Designing an antibody against ribosomal protein bS16

A tryptophan sits on a helix of the small ribosomal subunit protein bS16 from Buchnera aphidicola, surrounded by polar side chains. The starting antibody Fv covers this patch with loops from its heavy and light chains. Every structure and every effect on binding described here comes from computation rather than experiment.

Target: MVKIRLARYGTKKRPFYKLVVADSRFSRNGRFIERLGYFNPIAKGKSEILKLNLERIEHWTNQGAQMSERTKKLIKQKR

Starting design: VH: EVQLQQSGAEIVRSGASVKLSCAASGFPITKLFIHWVKQRPEQGLEWIGWIDPETGFTAYAPKFQGKATMTADTSSNTAYLQLSRLTSEDTAVYFCNGYRYLSGGKYARYWGQGTTLTVSS VL: DVLMTQTPLSLPVSLGDQASISCRSSQSLLNHLGDNLLEWYLQKPGQSPKLLIYKASNRYSGVPDRFSGSGSGTDFTLKISRVEAEDLGVYYCFQGFNRTQTFGGGTKLEIK

Computed backbone of the complex, before any changes:
Amino acid sequence: MVKIRLARYGTKKRPFYKLVVADSRFSRNGRFIERLGYFNPIAKGKSEILKLNLERIEHWTNQGAQMSERTKKLIKQKR
Amino acid sequence: EVQLQQSGAEIVRSGASVKLSCAASGFPITKLFIHWVKQRPEQGLEWIGWIDPETGFTAYAPKFQGKATMTADTSSNTAYLQLSRLTSEDTAVYFCNGYRYLSGGKYARYWGQGTTLTVSS
Amino acid sequence: DVLMTQTPLSLPVSLGDQASISCRSSQSLLNHLGDNLLEWYLQKPGQSPKLLIYKASNRYSGVPDRFSGSGSGTDFTLKISRVEAEDLGVYYCFQGFNRTQTFGGGTKLEIK
Repeated sequence: MVKIRLARYGTKKRPFYKLVVADSRFSRNGRFIERLGYFNPIAKGKSEILKLNLERIEHWTNQGAQMSERTKKLIKQKR
Repeated sequence: EVQLQQSGAEIVRSGASVKLSCAASGFPITKLFIHWVKQRPEQGLEWIGWIDPETGFTAYAPKFQGKATMTADTSSNTAYLQLSRLTSEDTAVYFCNGYRYLSGGKYARYWGQGTTLTVSS
Repeated sequence: DVLMTQTPLSLPVSLGDQASISCRSSQSLLNHLGDNLLEWYLQKPGQSPKLLIYKASNRYSGVPDRFSGSGSGTDFTLKISRVEAEDLGVYYCFQGFNRTQTFGGGTKLEIK
């Protein structure tokens, strides 16, 4: 299954996520096919909270990629 | 203008393999998803699979797993379909098409002209 | 896999008639972004398929406005308001919803 999801990065108290497209055969928080953006839930000041490559996201979804509920909510905010 | 030019007709013996090509011009193949489609004589369209040349990732219809192998060569801007262990059931026209996202949810599809494969005994 | 069922298999018409072709999927084609991932194609003898409608209801560039698509979820319809000779051929629906994609069986539009 090809899925668009958030992959956790950052530190214990400063989480940072990459939005990735991955195959379910890959390790869960490891390998992915392509990075589609990032989400910094504690961004302040000039730092962007959410950055998405909408072109590649729509490209993958139009080829049958699924997405998690959290990912769906984030993408709809930016659409 | 994006064009997909497919390789010429092939006649191949049963049991052999063949590699069909789909060359893109006017646009980088890395910005396309390449689909392959089979059509047996006087029959409907069958989806074989797609490849994303940018990442190398592929998806295949179940009946074509083990039969078909899709690859892409970005330096020649060409996608390939390899078919193995050919039988008379592989006699068909094979089409490629390129999917290109445009903007605002719109996209384009560019079809090649098709390659006729004939499998002889 | 998603099964795609087209009806009718053959649709005889007179030029100028309205034509209607049905496509039903075994599961919803509505994706997480609210798009129905269904396409309609026309293939004339000896030619590659040509895209007519994408995302169930959007006419592709250069397609005459006598073609319209409708439906959502599992039930989809292609309509031709006034059939012309250039519209004759075989129509296919196609689902792009999941990783393993599927064509319908085809509907031949032909003269009575």

Numbering runs sequentially along each chain. Antibody residues are marked heavy or light, and all others belong to the target. Each mutant is made from, and compared with, the best design so far, called the incumbent.

The first mutant changes F to L at heavy position 57 and L to E at light position 33. Heavy F57, in CDR-H2, rests against V2, I33 and W60, while light L33, in CDR-L1, lies against T61, M67, I75 and R79. The pair is predicted to be harmful, and no reliable binding pose emerges. A charge beside M67 and I75 may be costly, as may the loss of the aromatic ring.

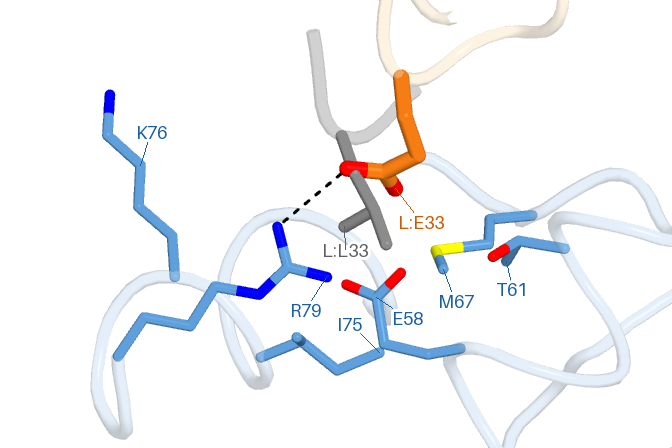
L to E at light position 33 is shown near M67, I75 and R79, with the old side chain gray, the new one orange and target residues blue. Throughout, dashed lines are the polar contacts of just the one model drawn; the text follows the consensus of the predictions, so the two can differ.

Next come F to Y at heavy position 33 and G to P at light position 96. Heavy F33, in CDR-H1, touches H59, W60 and Q63, and light G96, in CDR-L3, shares a backbone hydrogen bond with G64. The predicted effect is harmful, and the pose is uncertain. Proline restricts the backbone and lacks an amide hydrogen, so it could disturb that bond.

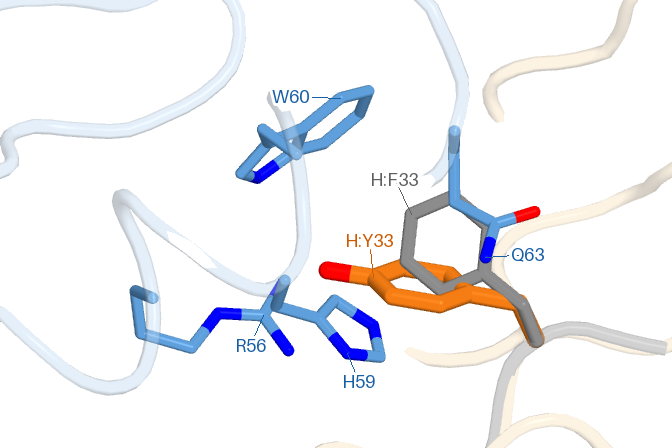
F to Y at heavy position 33 is overlaid on the earlier pose, beside H59, W60 and Q63.

Another mutant pairs F to Y at heavy position 33, over the same helix, with Y to P at heavy position 101, where the CDR-H3 tyrosine lies along E55 and E58. This is also predicted to be harmful, with no dependable pose. The added hydroxyl at heavy position 33 may fit poorly, but both of its tests include a proline that could be responsible.

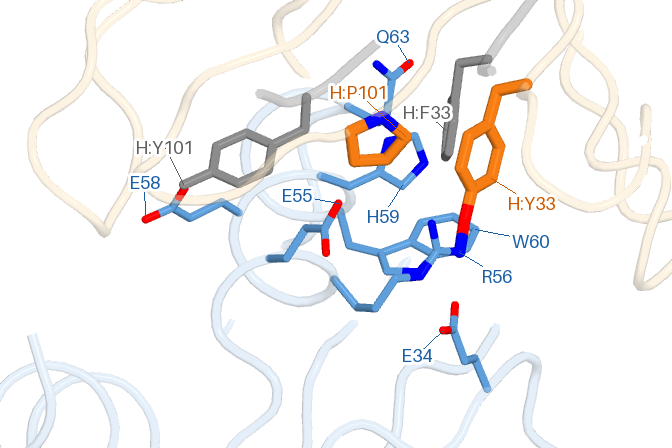
F to Y at heavy position 33 and Y to P at heavy position 101 appear with E55, E58, H59 and W60.

Heavy T55 touches I33, and light L37 touches N62. Changing T to A at heavy position 55 and L to D at light position 37 is predicted to be harmful. The antibody cannot be placed with confidence. Alanine offers less packing surface, and aspartate may be poorly suited to covering N62.

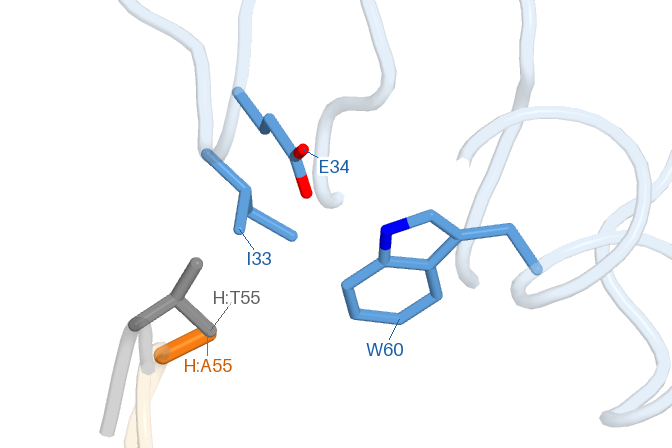
T to A at heavy position 55 is shown with I33, E34 and W60.

A broader mutant changes D to N at heavy position 52, Y to N at heavy position 101, L to F at light position 37 and N to K at light position 98. Heavy D52 forms a salt bridge with R56, touches W60 and sits near the like charge of E34. Heavy Y101 covers E55 and E58, light L37 meets N62, and light N98 grazes Q63 and G64. Together the mutations are predicted to be harmful, and the pose is unresolved. Losing the salt bridge is one of several plausible causes.

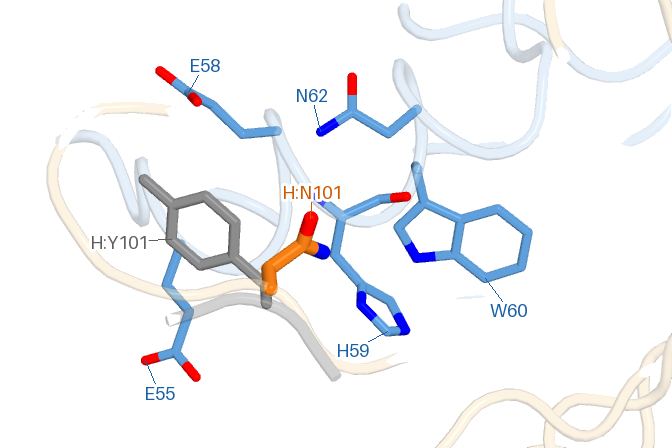
Y to N at heavy position 101 is overlaid on the earlier pose, near E55, E58 and N62.

The next mutations are F to I at heavy position 57, which contacts V2, I33 and W60, and Y to F at heavy position 101, which contacts E55 and E58. They are predicted to be harmful. Without a trustworthy pose, the missing hydroxyl and the missing ring both remain candidate explanations.

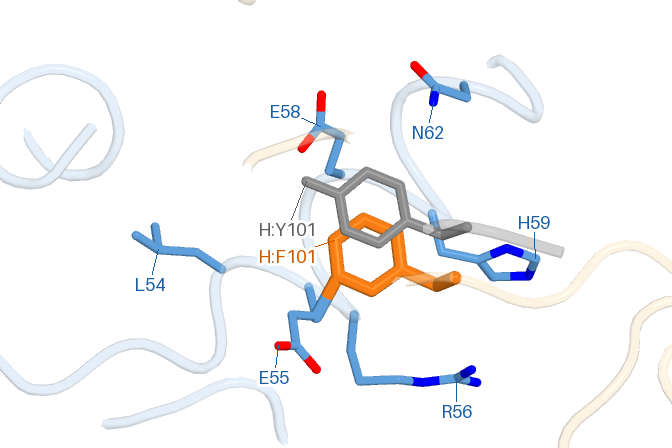
Y to F at heavy position 101 is shown with E55, E58, H59 and N62.

Heavy R109 only brushes Q63, whereas light L33 nestles among T61, M67, I75 and R79. Changing R to G at heavy position 109 and L to T at light position 33 is predicted to be harmful, again without a settled pose. Threonine may be too small for that space, or glycine may loosen CDR-H3.

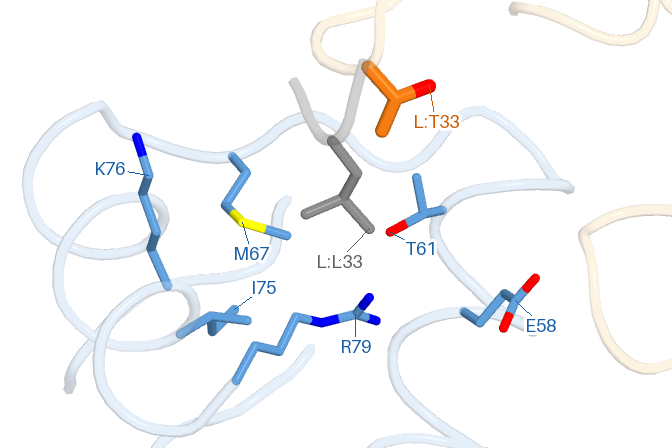
L to T at light position 33 appears with T61, M67, I75 and R79.

The following mutant changes E to L at heavy position 54 and H to V at light position 32. Heavy E54 grazes R56, while light H32 hydrogen-bonds to Q66 and lies against Q66, M67 and K72. The combination is predicted to be helpful and becomes the incumbent. Heavy L54 still only grazes R56, but light V32 settles against T61 and M67. A compact nonpolar side chain may suit that surface well enough to offset the lost hydrogen bond, although neither mutation is tested alone.

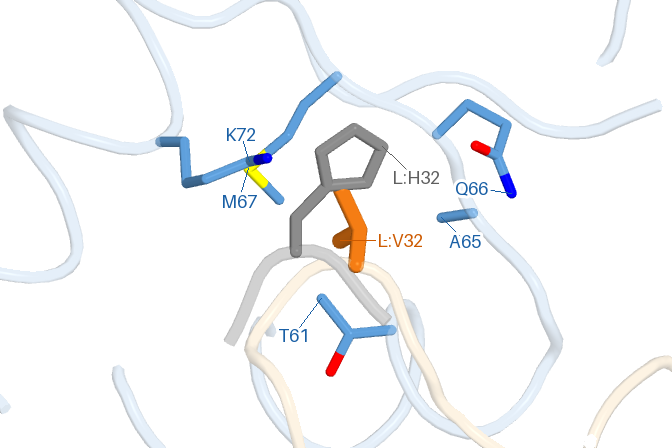
H to V at light position 32 is shown with T61, Q66, M67 and K72.

In this incumbent, heavy F33 contacts R56 and H59, and light L37 still meets N62. The mutations F to N at heavy position 33 and L to Y at light position 37 are predicted to be very harmful. No reliable pose results. Asparagine may sacrifice nonpolar packing, and tyrosine may crowd N62.

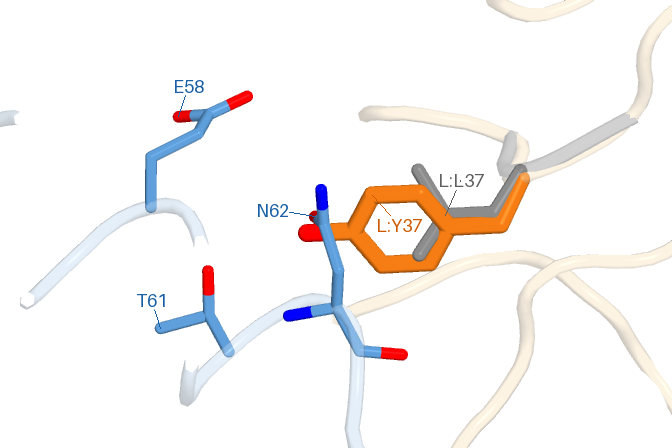
L to Y at light position 37 is overlaid on the earlier pose, beside E58, T61 and N62.

Another mutant changes F to I at heavy position 33, over R56 and H59, and L to V at light position 29, which has no stable target contact. It is predicted to be helpful, and both mutations carry forward. Heavy I33 keeps only the H59 contact, and light V29 remains off the interface. The contacts do not explain the gain.

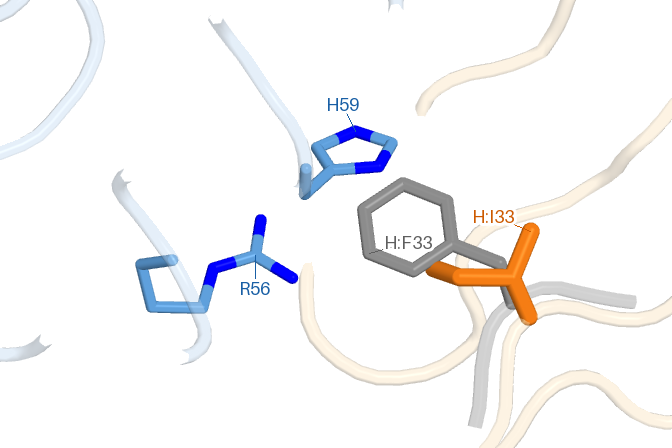
F to I at heavy position 33 is shown with R56 and H59.

Next come F to V at heavy position 57, Y to L at heavy position 99, N to G at light position 98 and T to S at light position 100. Heavy F57 rests on I33 and W60, and heavy Y99 now skims E58 and N62. Light N98 shares a backbone hydrogen bond with N62, and light T100 has no lasting contact. The set is predicted to be helpful and replaces the incumbent.

Heavy V57 retains W60 and light G98 retains the backbone bond, while heavy L99 and light S100 make no steady contact. Heavy Y101 exchanges its L54 contact for packing on H59 and a hydrogen bond to N62. This reseating may outweigh the apparent costs: heavy K31 loses a salt bridge with E55, light V32 leaves T61, and heavy D52 approaches E34.

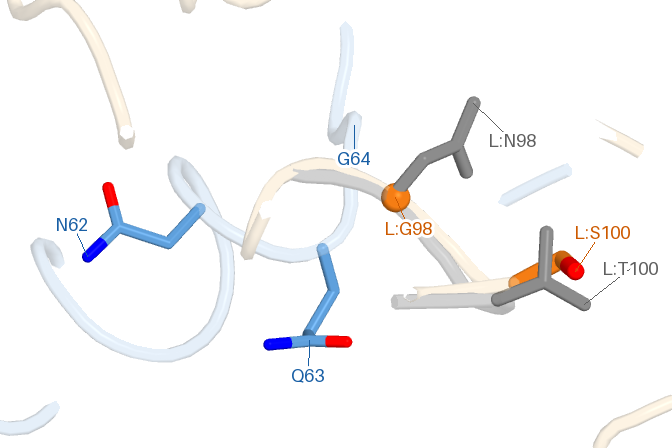
N to G at light position 98 and T to S at light position 100 appear with N62, Q63 and G64.

The next mutant changes Y to R at heavy position 101, D to Y at light position 35, L to F at light position 37 and G to D at light position 98. Heavy Y101 lies across E55, E58 and H59 and, like light L37 and light G98, engages N62. Light D35 forms a salt bridge with R79 close to E58. The predicted result is very harmful, with no dependable pose. Disturbing the partners of N62 while removing a salt bridge is a likely cause.

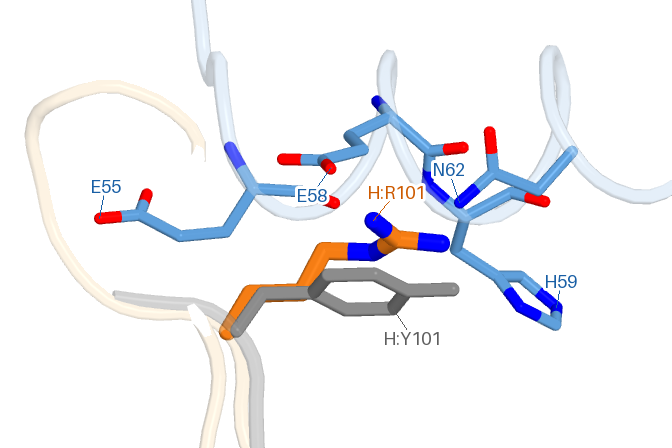
Y to R at heavy position 101 is overlaid on the earlier pose, near E55, E58, H59 and N62.

Changing Y to K at heavy position 101 replaces the same tyrosine, this time alongside V to N at light position 32, which touches M67. These mutations are predicted to be strongly harmful. Yet heavy K101 lies along E55 and E58 and forms a salt bridge with E58, light N32 hydrogen-bonds to the A65 backbone, and light L33 gains I75. Polar groups must shed water to pair up, so the new bonds may not repay the lost contacts with H59, N62 and M67.

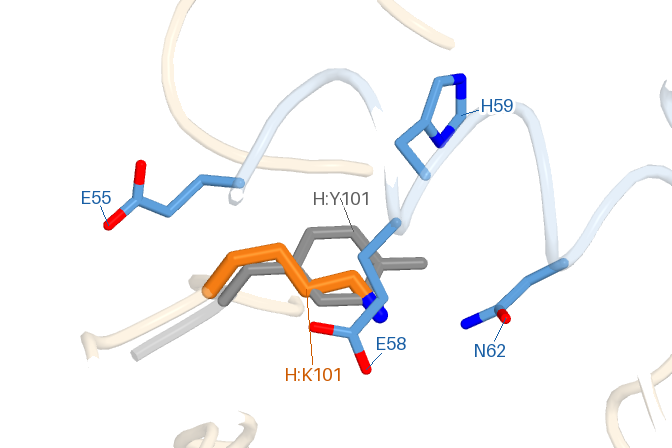
Y to K at heavy position 101 is shown with E55, E58, H59 and N62.

Heavy I33 touches H59, and light L33 touches T61, K76 and R79. Changing I to L at heavy position 33 and L to F at light position 33 is predicted to be harmless but no real improvement, so the incumbent stays. Heavy L33 keeps H59, light F33 additionally reaches M67, K72 and I75, and heavy W50 loses H59. Gains and losses may cancel.

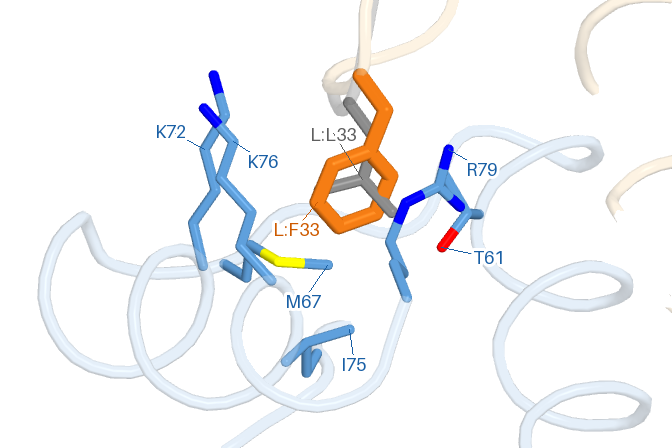
L to F at light position 33 appears with M67, K72, I75, K76 and R79.

A further mutant changes G to A at heavy position 105, G to K at light position 96, F to T at light position 97 and G to V at light position 98. Heavy G105 skims E58, light G96 skims N62, light F97 covers N62 and G64, and light G98 bonds to the N62 backbone. The effect is predicted to be harmful. The replacements make only glancing contacts, and light K55 nears the like charge of R79, although light L33 gains I75. Losing the ring's packing and the backbone bond probably weakens the hold of CDR-L3.

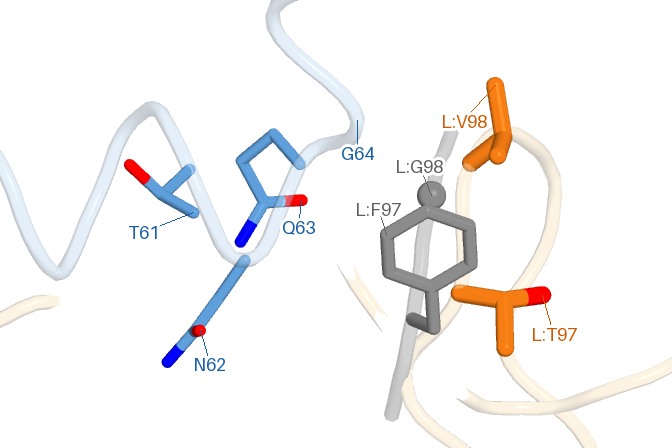
F to T at light position 97 and G to V at light position 98 are shown with N62, Q63 and G64.

Another pair is L to F at heavy position 102, which has no stable contact, and L to Y at light position 33, which touches T61, K76 and R79. It is predicted to be helpful and becomes the incumbent. Heavy F102 merely brushes E55, while light Y33 lies against E58, I75, K76 and R79. Heavy V57 regains I33, light V32 trades M67 for T61 and K72, and light N31 leaves T61. A ring with a polar tip may suit this partly charged surface, though the two mutations cannot be separated.

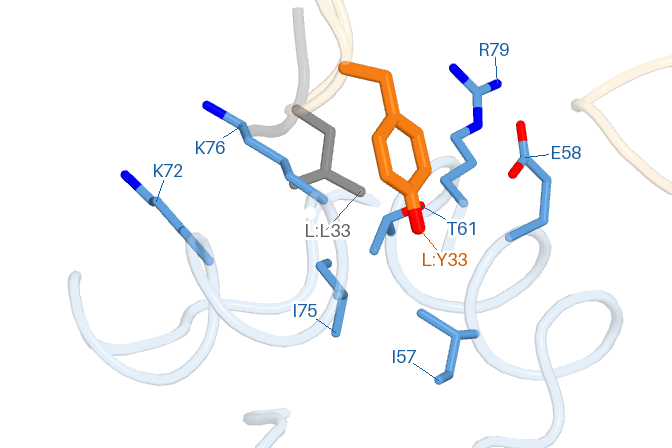
L to Y at light position 33 is shown with E58, I75, K76 and R79.

This mutant is the best overall, with a confidently modelled interface and far better predicted binding than the start.

Final design: VH: EVQLQQSGAEIVRSGASVKLSCAASGFPITKLIIHWVKQRPEQGLEWIGWIDPLTGVTAYAPKFQGKATMTADTSSNTAYLQLSRLTSEDTAVYFCNGLRYFSGGKYARYWGQGTTLTVSS VL: DVLMTQTPLSLPVSLGDQASISCRSSQSVLNVYGDNLLEWYLQKPGQSPKLLIYKASNRYSGVPDRFSGSGSGTDFTLKISRVEAEDLGVYYCFQGFGRSQTFGGGTKLEIK

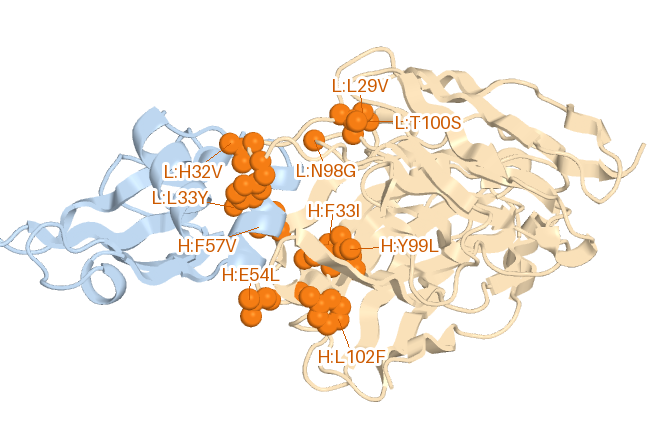
The final complex shows the target in pale blue and the antibody in pale orange, with side chains that differ from the start as orange spheres.

The predictions favor a binder that grips the helix from E55 to Q63, especially N62. That asparagine forms hydrogen bonds with heavy Y101, light N31 and the backbone of light G98, and is covered by light L37 and light F97. Heavy W50 and light Q101 bond to Q63. Salt bridges join heavy D52 to R56, light K55 to E58 and light D35 to R79.

Around this core, the favored designs carry compact nonpolar side chains at heavy position 33 against H59, heavy position 57 against I33 and W60, and light position 32 against T61. They also place leucine at heavy position 54 against R56, and tyrosine at light position 33 against I75, K76 and R79. The predictions disfavor designs that replace heavy Y101, put aromatic or acidic residues at light position 37, put threonine or glutamate at light position 33, or disrupt the CDR-L3 contacts with N62. Because every mutant combines mutations, these preferences apply most securely to the combinations tested.